# Side-chain recognition between a minibinder and MraZ

The target was the transcriptional regulator MraZ from an unclassified member of the Verrucomicrobiota.

Target sequence: MATRSPNILHGEHRHTLDEKNRLIVPLSLRAKEARELIVVRHPNAYLSVFTPEQFDKLYQSLVEKNKEAKERRSFVFMMNHVARTVPIDTQGRMSLAQAEVEHVGPGREVVFTRGSELSLFEIWNVSRHSAATQNEHDRFRVTLETEGV

Starting binder sequence: QEAFTPEENYKEVQKNMVKIAKNNPALGFYFFGVFDFAELEGVDLEEVEEMLERFREFLEERMRRRGPSEDLRNQLERVERELERVRRRRRR

Computed backbone of the complex, before any changes:
Amino acid sequence: MATRSPNILHGEHRHTLDEKNRLIVPLSLRAKEARELIVVRHPNAYLSVFTPEQFDKLYQSLVEKNKEAKERRSFVFMMNHVARTVPIDTQGRMSLAQAEVEHVGPGREVVFTRGSELSLFEIWNVSRHSAATQNEHDRFRVTLETEGV
Amino acid sequence: QEAFTPEENYKEVQKNMVKIAKNNPALGFYFFGVFDFAELEGVDLEEVEEMLERFREFLEERMRRRGPSEDLRNQLERVERELERVRRRRRR
Repeated sequence: MATRSPNILHGEHRHTLDEKNRLIVPLSLRAKEARELIVVRHPNAYLSVFTPEQFDKLYQSLVEKNKEAKERRSFVFMMNHVARTVPIDTQGRMSLAQAEVEHVGPGREVVFTRGSELSLFEIWNVSRHSAATQNEHDRFRVTLETEGV
Repeated sequence: QEAFTPEENYKEVQKNMVKIAKNNPALGFYFFGVFDFAELEGVDLEEVEEMLERFREFLEERMRRRGPSEDLRNQLERVERELERVRRRRRR
């Protein structure tokens, strides 16, 4: 019996944008009944994806720690610049806007990865994700060798 | 309509985002690369320095929990450069 990790070995988290810039959001990364997600263009050329509940928690934390209305308005203004609420259709797809496609970069293949403690998941261009992972393994190894006095 | 003028809105937003990021370092992660914090005008440089220090701590903790990444290393290097620039401006 051949052993394999089906998802890892076959790149199940790899997806391709279709002709209408849509992606199937894996059920392992969302509630089955989810109707929308919030997509944020992260400055380092990937997309951070939140549930509406996660985003609301971030906003409530901001309200609690920043009492002035101008601070809240500035956050909303900034989020309207880099964030968008994206519906999930009945087939589990979400459509990326042109700005989000350009933000991820060339090519139509992406990787979904688990998000930070504040986000649900991230969407990366395949080439950027592979390069980032390899560079950090090499850099971590070099750092340990340098510090081993 | 209470829409902002573009230039005035961006300057005011940048100023307020320093305060927001100082109090919520995790939120700073999602917009840090949008601003050049060391060159912001009209902000208290002490507040910018404190924000950058808290953001550096956030990045270092994330690197410990998630392991290093090129993204995290680049952001940490930039934060350290911005801290030095801000500290130099404060010492004048």

All structures and effects on binding described here were computed, not measured.

## Around the target loop at E117

The first design changed the binder from R to Y at position 66 and N to L at position 74. This variant showed improved predicted binding and became the running best. R66 had only grazed target E117, whereas the tyrosine lay against it and formed a hydrogen bond. Neither residue at binder position 74 made a lasting contact. The pose also shifted, bringing binder F31 against target V40, F50 and F55, so the gain may have been partly indirect.

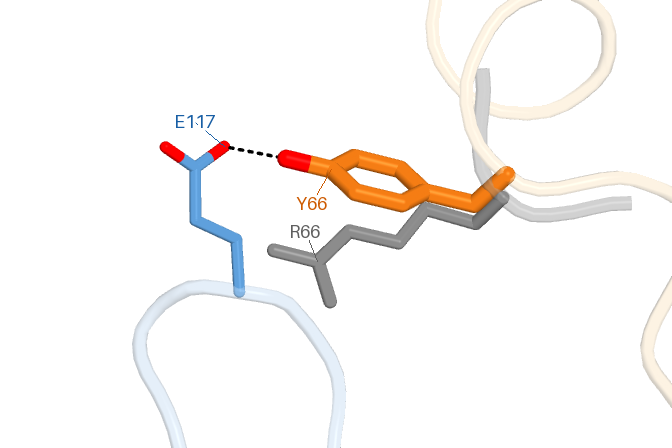
R to Y at binder position 66 beside target E117, with the old binder overlaid on the new pose, the old side chain gray, the new one orange and target residues blue. Throughout, dashed lines are the polar contacts of just the one model drawn; only those that persist from model to model count as bonds in the text.

With L to Y at position 27 and Y to L at position 30, both in binder helix 2, predicted binding weakened, and the pair was dropped. L27 had rested on target L58, L62 and F75, while Y30 had combined packing on target F50 and L58 with hydrogen bonds to the S116–L118 loop. The variant had no reliable pose, but leucine could not have supplied tyrosine's hydroxyl, and tyrosine may have crowded leucine's nonpolar site.

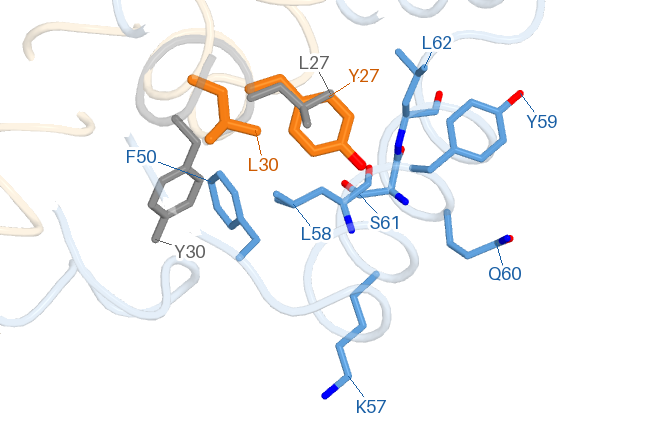
L to Y at position 27 and Y to L at position 30, overlaid on the earlier pose near target F50, L58 and L62.

## Binder helices 1 and 2 and their adjoining loops

Taken together, I to V at position 20, N to T at position 24 and Y back to R at position 66 appeared to favor binding in the model, giving a new running best. The smaller V20 kept target L62 and E71 but released F75, which binder M17 now reached. T24 preserved a hydrogen bond to target N66. The restored arginine formed a salt bridge with target E117, which it had only grazed at the start, suggesting that its value depended on the pose.

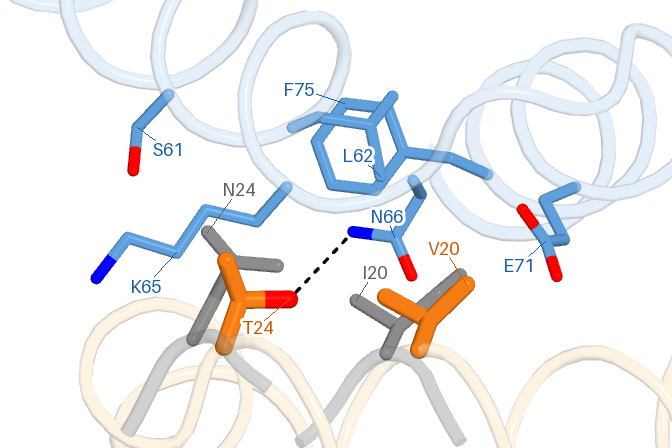
I to V at position 20 and N to T at position 24, with target S61, L62, K65, N66, E71 and F75.

After F to V at position 32 and R to N at position 78, the binder was predicted to bind more loosely, and neither mutation was kept. Binder F32, in a loop, had only brushed target P43, but R78 in helix 4 had hydrogen-bonded to the P43 backbone and to target N44. No dependable pose emerged; asparagine was perhaps too short to span that gap.

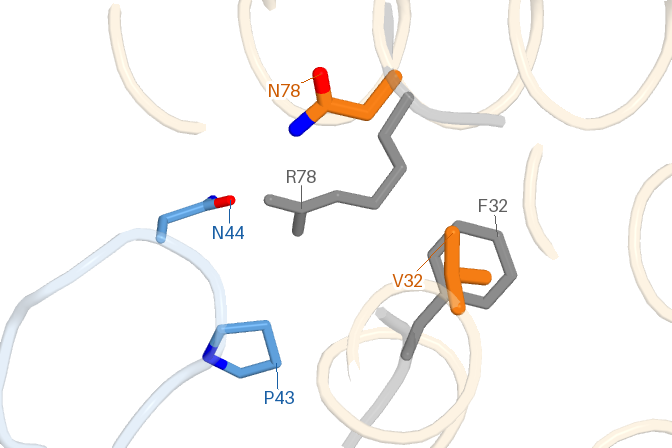
F to V at position 32 and R to N at position 78, overlaid on the earlier pose beside target P43 and N44.

The combination of V to I at position 13, V to I at position 20 and L to I at position 74 was predicted to impair binding, so the running best stood. Binder I13 met the same target residues as valine, S74 and F77, and I20 added target N66. I74, however, lost the leucine's packing on target N44. The pose shifted and binder F31 left target M78, suggesting that the altered shapes unsettled neighboring contacts.

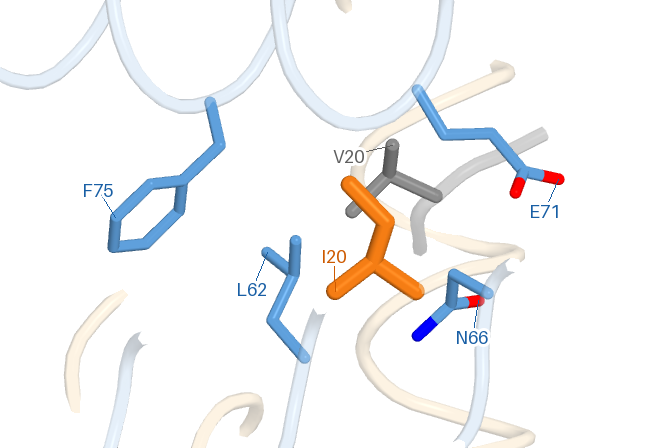
V to I at position 20, among target L62, N66, E71 and F75.

The variant with M to I at position 17 and F to Y at position 31 showed sharply reduced predicted binding and was discarded. Binder M17 had lain on target S74 and F75, and F31 on target F75, M78, M79 and V82. The variant could not be placed with confidence. A branched side chain may have fitted less well than flexible methionine, and a hydroxyl may have been costly in such nonpolar surroundings.

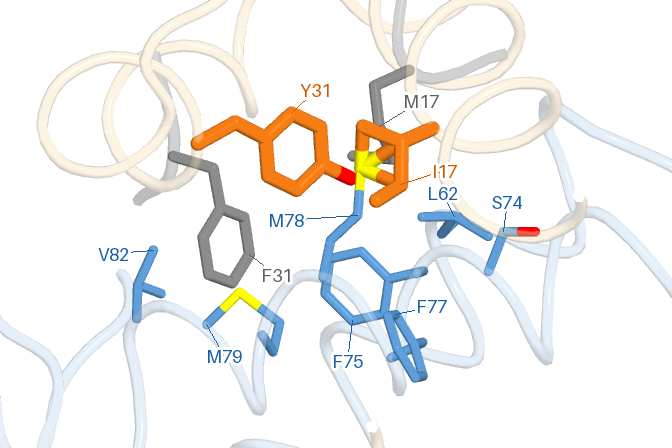
M to I at position 17 and F to Y at position 31, with target S74, F75, M78, M79 and V82.

## Binder helix 4 and the target's C-terminal helix

With E to R at position 70 and L to F at position 74, predicted binding held about steady, and the running best was retained. Binder E70 had packed on target A132 and N135 and hydrogen-bonded to N135 and E136; arginine merely skimmed target E12. F74 kept target N44 and added E136. In the shifted pose, binder D71 lost its bonds to target N44 and Y46 while M17 gained target M78, so gains and losses may have cancelled.

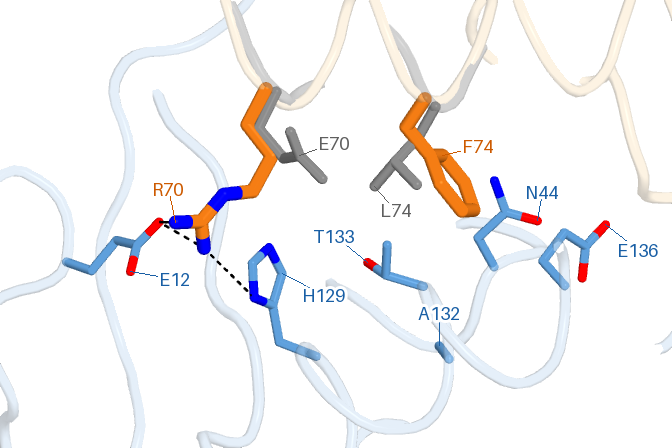
E to R at position 70 and L to F at position 74 near target E12, N44, A132 and E136, with the old binder overlaid on the new pose.

As a pair, V to A at position 34 and E to L at position 70 appeared to favor binding in the prediction, and both entered the running best. Binder A34 gave up the valine's contact with target M78, which M17 picked up. L70 traded glutamate's hydrogen bonds for packing on target W124 and A132. A nonpolar side chain against the tryptophan ring was a plausible source of the gain, although it was not tested alone.

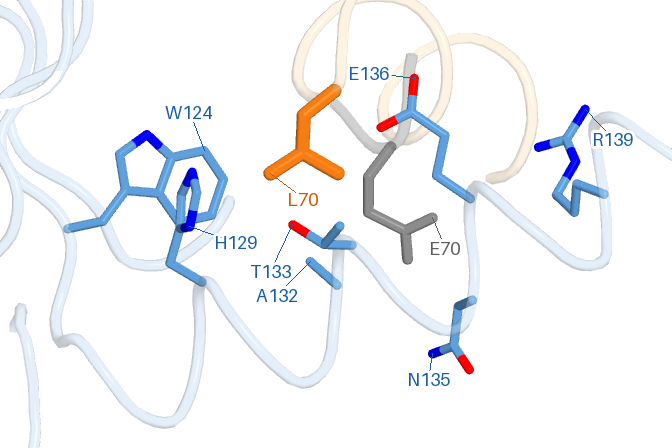
E to L at position 70, with target W124, A132, N135 and E136.

## The target helix at S74 and the strands at H42 and F50

After N to D at position 16, F to E at position 29 and R to N at position 78, the binder was expected to bind more loosely, and the design was set aside. Binder D16 kept its hydrogen bond to target S74 and added a salt bridge with target K70. E29 bonded to target H42 but lost the phenylalanine's packing on S116 and E117, and N78 no longer reached target N44. These losses may have outweighed the new charge pair.

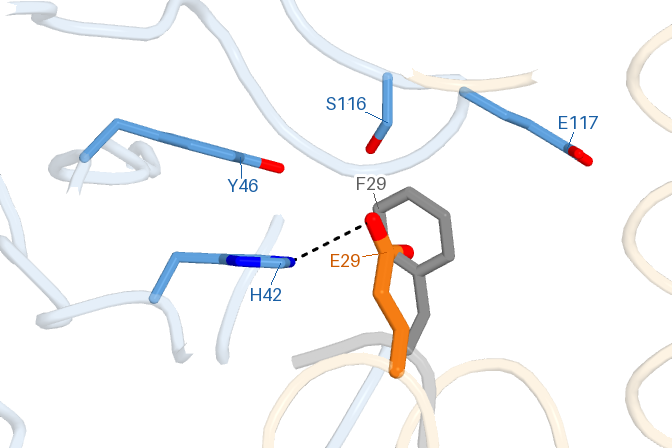
F to E at position 29, beside target H42, Y46, S116 and E117.

Introducing P to L at position 6, V to A at position 13 and A to L at position 26 impaired modelled binding, and none was carried forward. Yet binder L6 gained target F77, A13 kept target S74 and F77 while adding M78, and L26 gained target L58, E117 and L118. Binder V20 did lose target L62, and T24 lost K65, but the contacts did not clearly explain the decline.

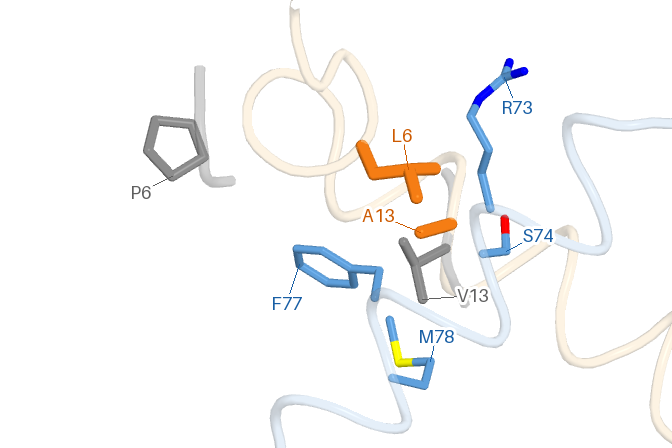
P to L at position 6 and V to A at position 13, with target R73, S74, F77 and M78.

The variant with Y to A at position 30 and R to Q at position 66 showed reduced predicted binding and was not adopted. Binder Y30 had packed among target S48, F50, L58, E117 and S119, bonding to the backbone of L118 and S119. Alanine retained only F50. Q66 lost the arginine's hydrogen bond to the target S116 backbone, and the pose moved, consistent with a loosened hold on this loop.

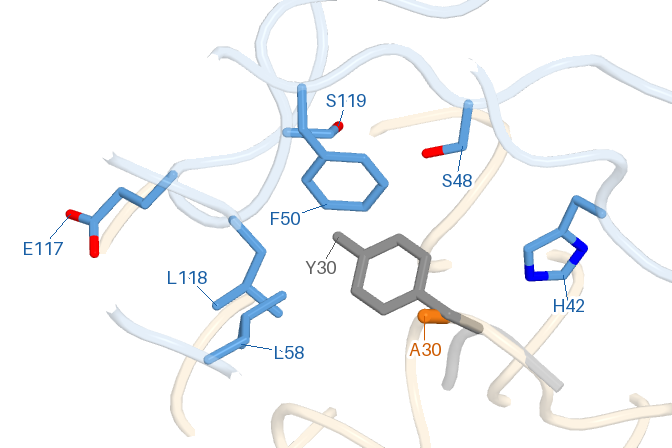
Y to A at position 30, surrounded by target S48, F50, L58, E117, L118 and S119.

With L to V at position 70 and D to R at position 71, predicted binding weakened greatly, leaving the running best unchanged. The shorter binder V70 kept target A132 but lost W124. R71 turned the aspartate's like-charge approach to target E122 into a salt bridge, yet gave up its hydrogen bond and packing with target Y46. Fit against these aromatic residues may have mattered more than matching charges.

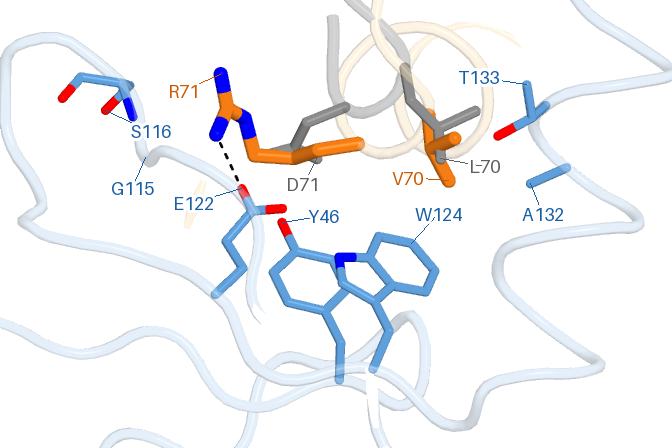
L to V at position 70 and D to R at position 71, with target Y46, E122, W124 and A132.

## The target's N66–M78 stretch and the region around E136

Taken together, N to F at position 23 and E to A at position 77 appeared to strongly disfavor binding in the model and were rejected. Binder N23, in helix 1, had hydrogen-bonded to target N66, while E77 had no persistent partner. No trustworthy pose was obtained, but exchanging a small amide for a bulky ring unable to make that bond seemed the likelier cause.

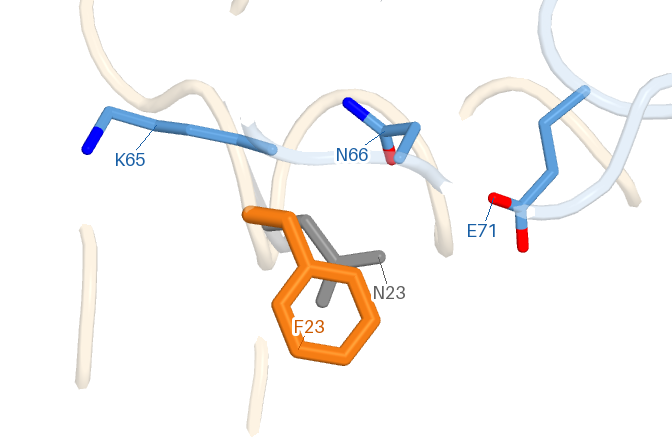
N to F at position 23, near target K65, N66 and E71.

After N to T at position 16 and M to N at position 17, the binder was predicted to bind far more loosely, so both were left behind. Binder T16 lost the hydrogen bond to target S74. N17 formed one instead, but surrendered methionine's packing on target S74, F75 and M78. The pose shifted, and new salt bridges from binder E2 and K19 apparently could not make up for the lost nonpolar contact.

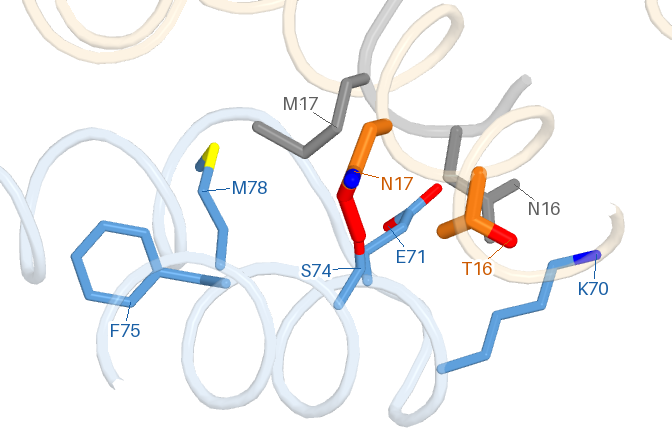
N to T at position 16 and M to N at position 17, with target K70, E71, S74, F75 and M78.

Changing F to R at position 31 and R to A at position 73 was predicted to impair binding severely, and the running best stayed. Binder F31 had packed on target F75 and M78, while R73 had formed a salt bridge with target E136 and leaned on F140. The variant's pose was uncertain. Placing a charge at a hydrophobic site and removing a paired one could both have contributed.

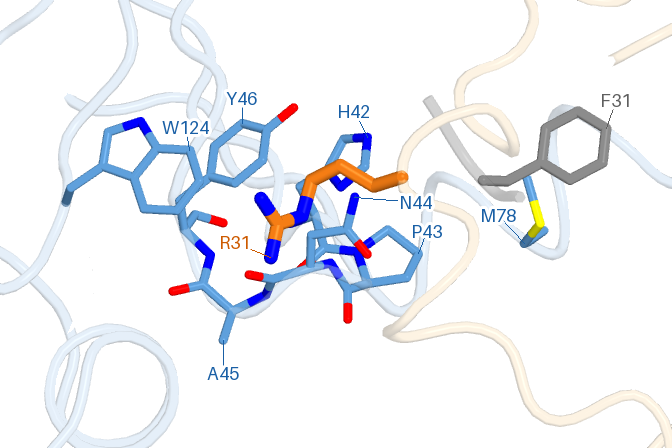
F to R at position 31, overlaid on the earlier pose with target H42, P43, Y46, M78 and W124.

The variant with N to Q at position 9 and E to R at position 77 showed improved predicted binding and became the running best. Neither original residue had a steady target contact. The longer binder Q9 reached target F77, and binder R77 formed a salt bridge with target E136, despite lying near target R139. The charge reversal plausibly suited this acidic partner, although either mutation could have supplied the gain.

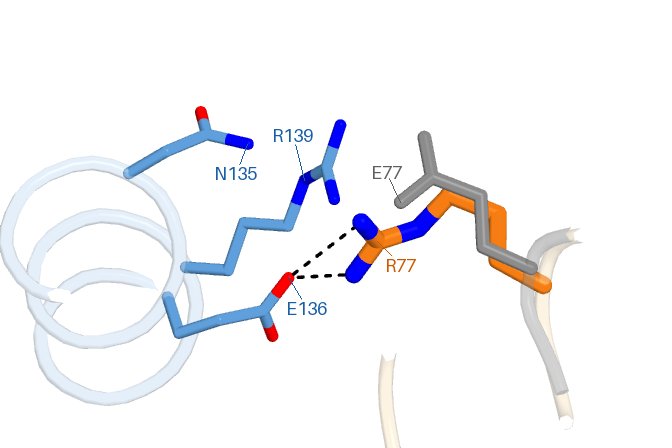
E to R at position 77, with target N135, E136 and R139.

## Around the target's H42 and F50

With Y to F at position 10, N to D at position 16 and Q to D at position 75, predicted binding weakened markedly, and the design was dropped. Binder F10 gained target F77, D16 again paired with target K70, and D75 added a hydrogen bond to target N44 alongside H42. These contacts did not account for the decline, although binder F29 lost its backbone bond to target H42 and Y30 left target S48.

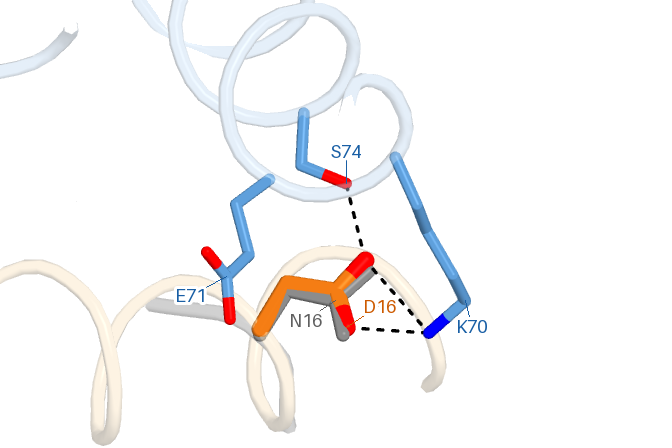
N to D at position 16, beside target K70, E71 and S74.

Taken as a set, Y to F at position 10, Y to F at position 30 and Q to D at position 75 appeared to disfavor binding in the prediction and were not kept. Binder F10 only grazed target M78, and D75 bonded to target N44 instead of H42. Lacking the hydroxyl, F30 lost the bonds to the target L118 and S119 backbone and settled among target V40, F50, F55, L58, F75 and M79. The hydroxyl may therefore have tethered the ring to the loop.

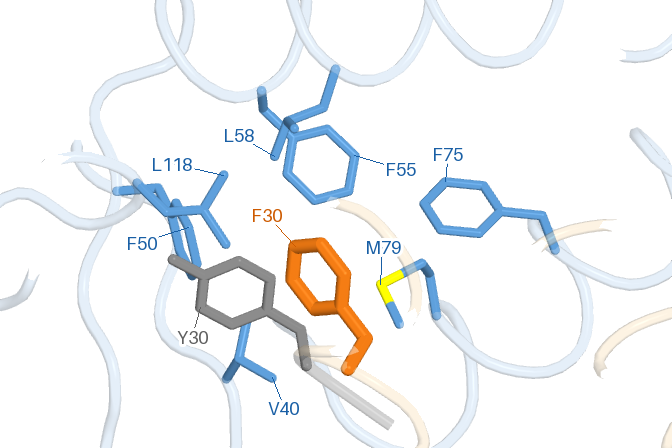
Y to F at position 30, among target V40, F50, F55, L58, F75, M79 and L118.

## The assembled interface

The best design overall was the one that introduced Q9 and R77, and it also carried V20, T24, A34, L70 and L74. Its predicted binding was far better than that of the starting binder, and its interface was modelled with confidence.

Final binder sequence: QEAFTPEEQYKEVQKNMVKVAKNTPALGFYFFGAFDFAELEGVDLEEVEEMLERFREFLEERMRRRGPSLDLRLQLRRVERELERVRRRRRR

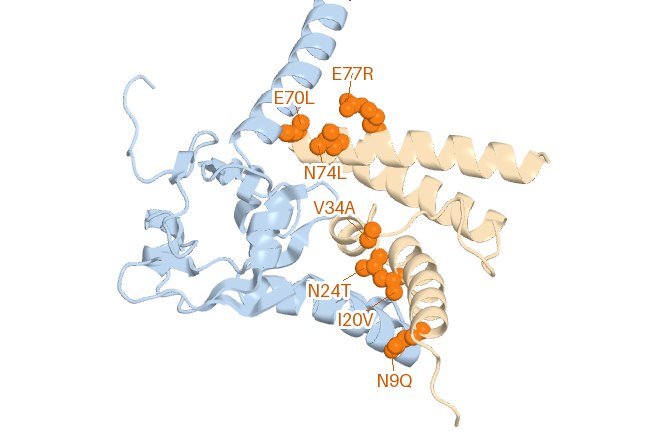
The final complex, with the target pale blue, the binder pale orange and the side chains that differ from the start as orange spheres.

Since mutations always came in groups, individual preferences remained inferences. The predictions favored nonpolar side chains against target L58, L62, F75 and M78: binder M17, a compact V20, L27 and F31. They favored tyrosine at binder position 30, joining ring packing on target F50 to hydrogen bonds with the L118–S119 backbone, and leucine at position 70, long enough to reach target W124.

Around this core, they favored small polar residues at binder positions 16, 23 and 24 for target S74 and N66, with D71 against target Y46 and Q75 bonded to target H42. Arginine suited binder positions 73 and 77 opposite target E136, position 66 at the S116 loop, and position 78 at target N44. The predictions argued against polar or charged groups at binder positions 17 and 31, replacing Y30, shortening L70 or R78, and adding salt bridges at the expense of existing packing.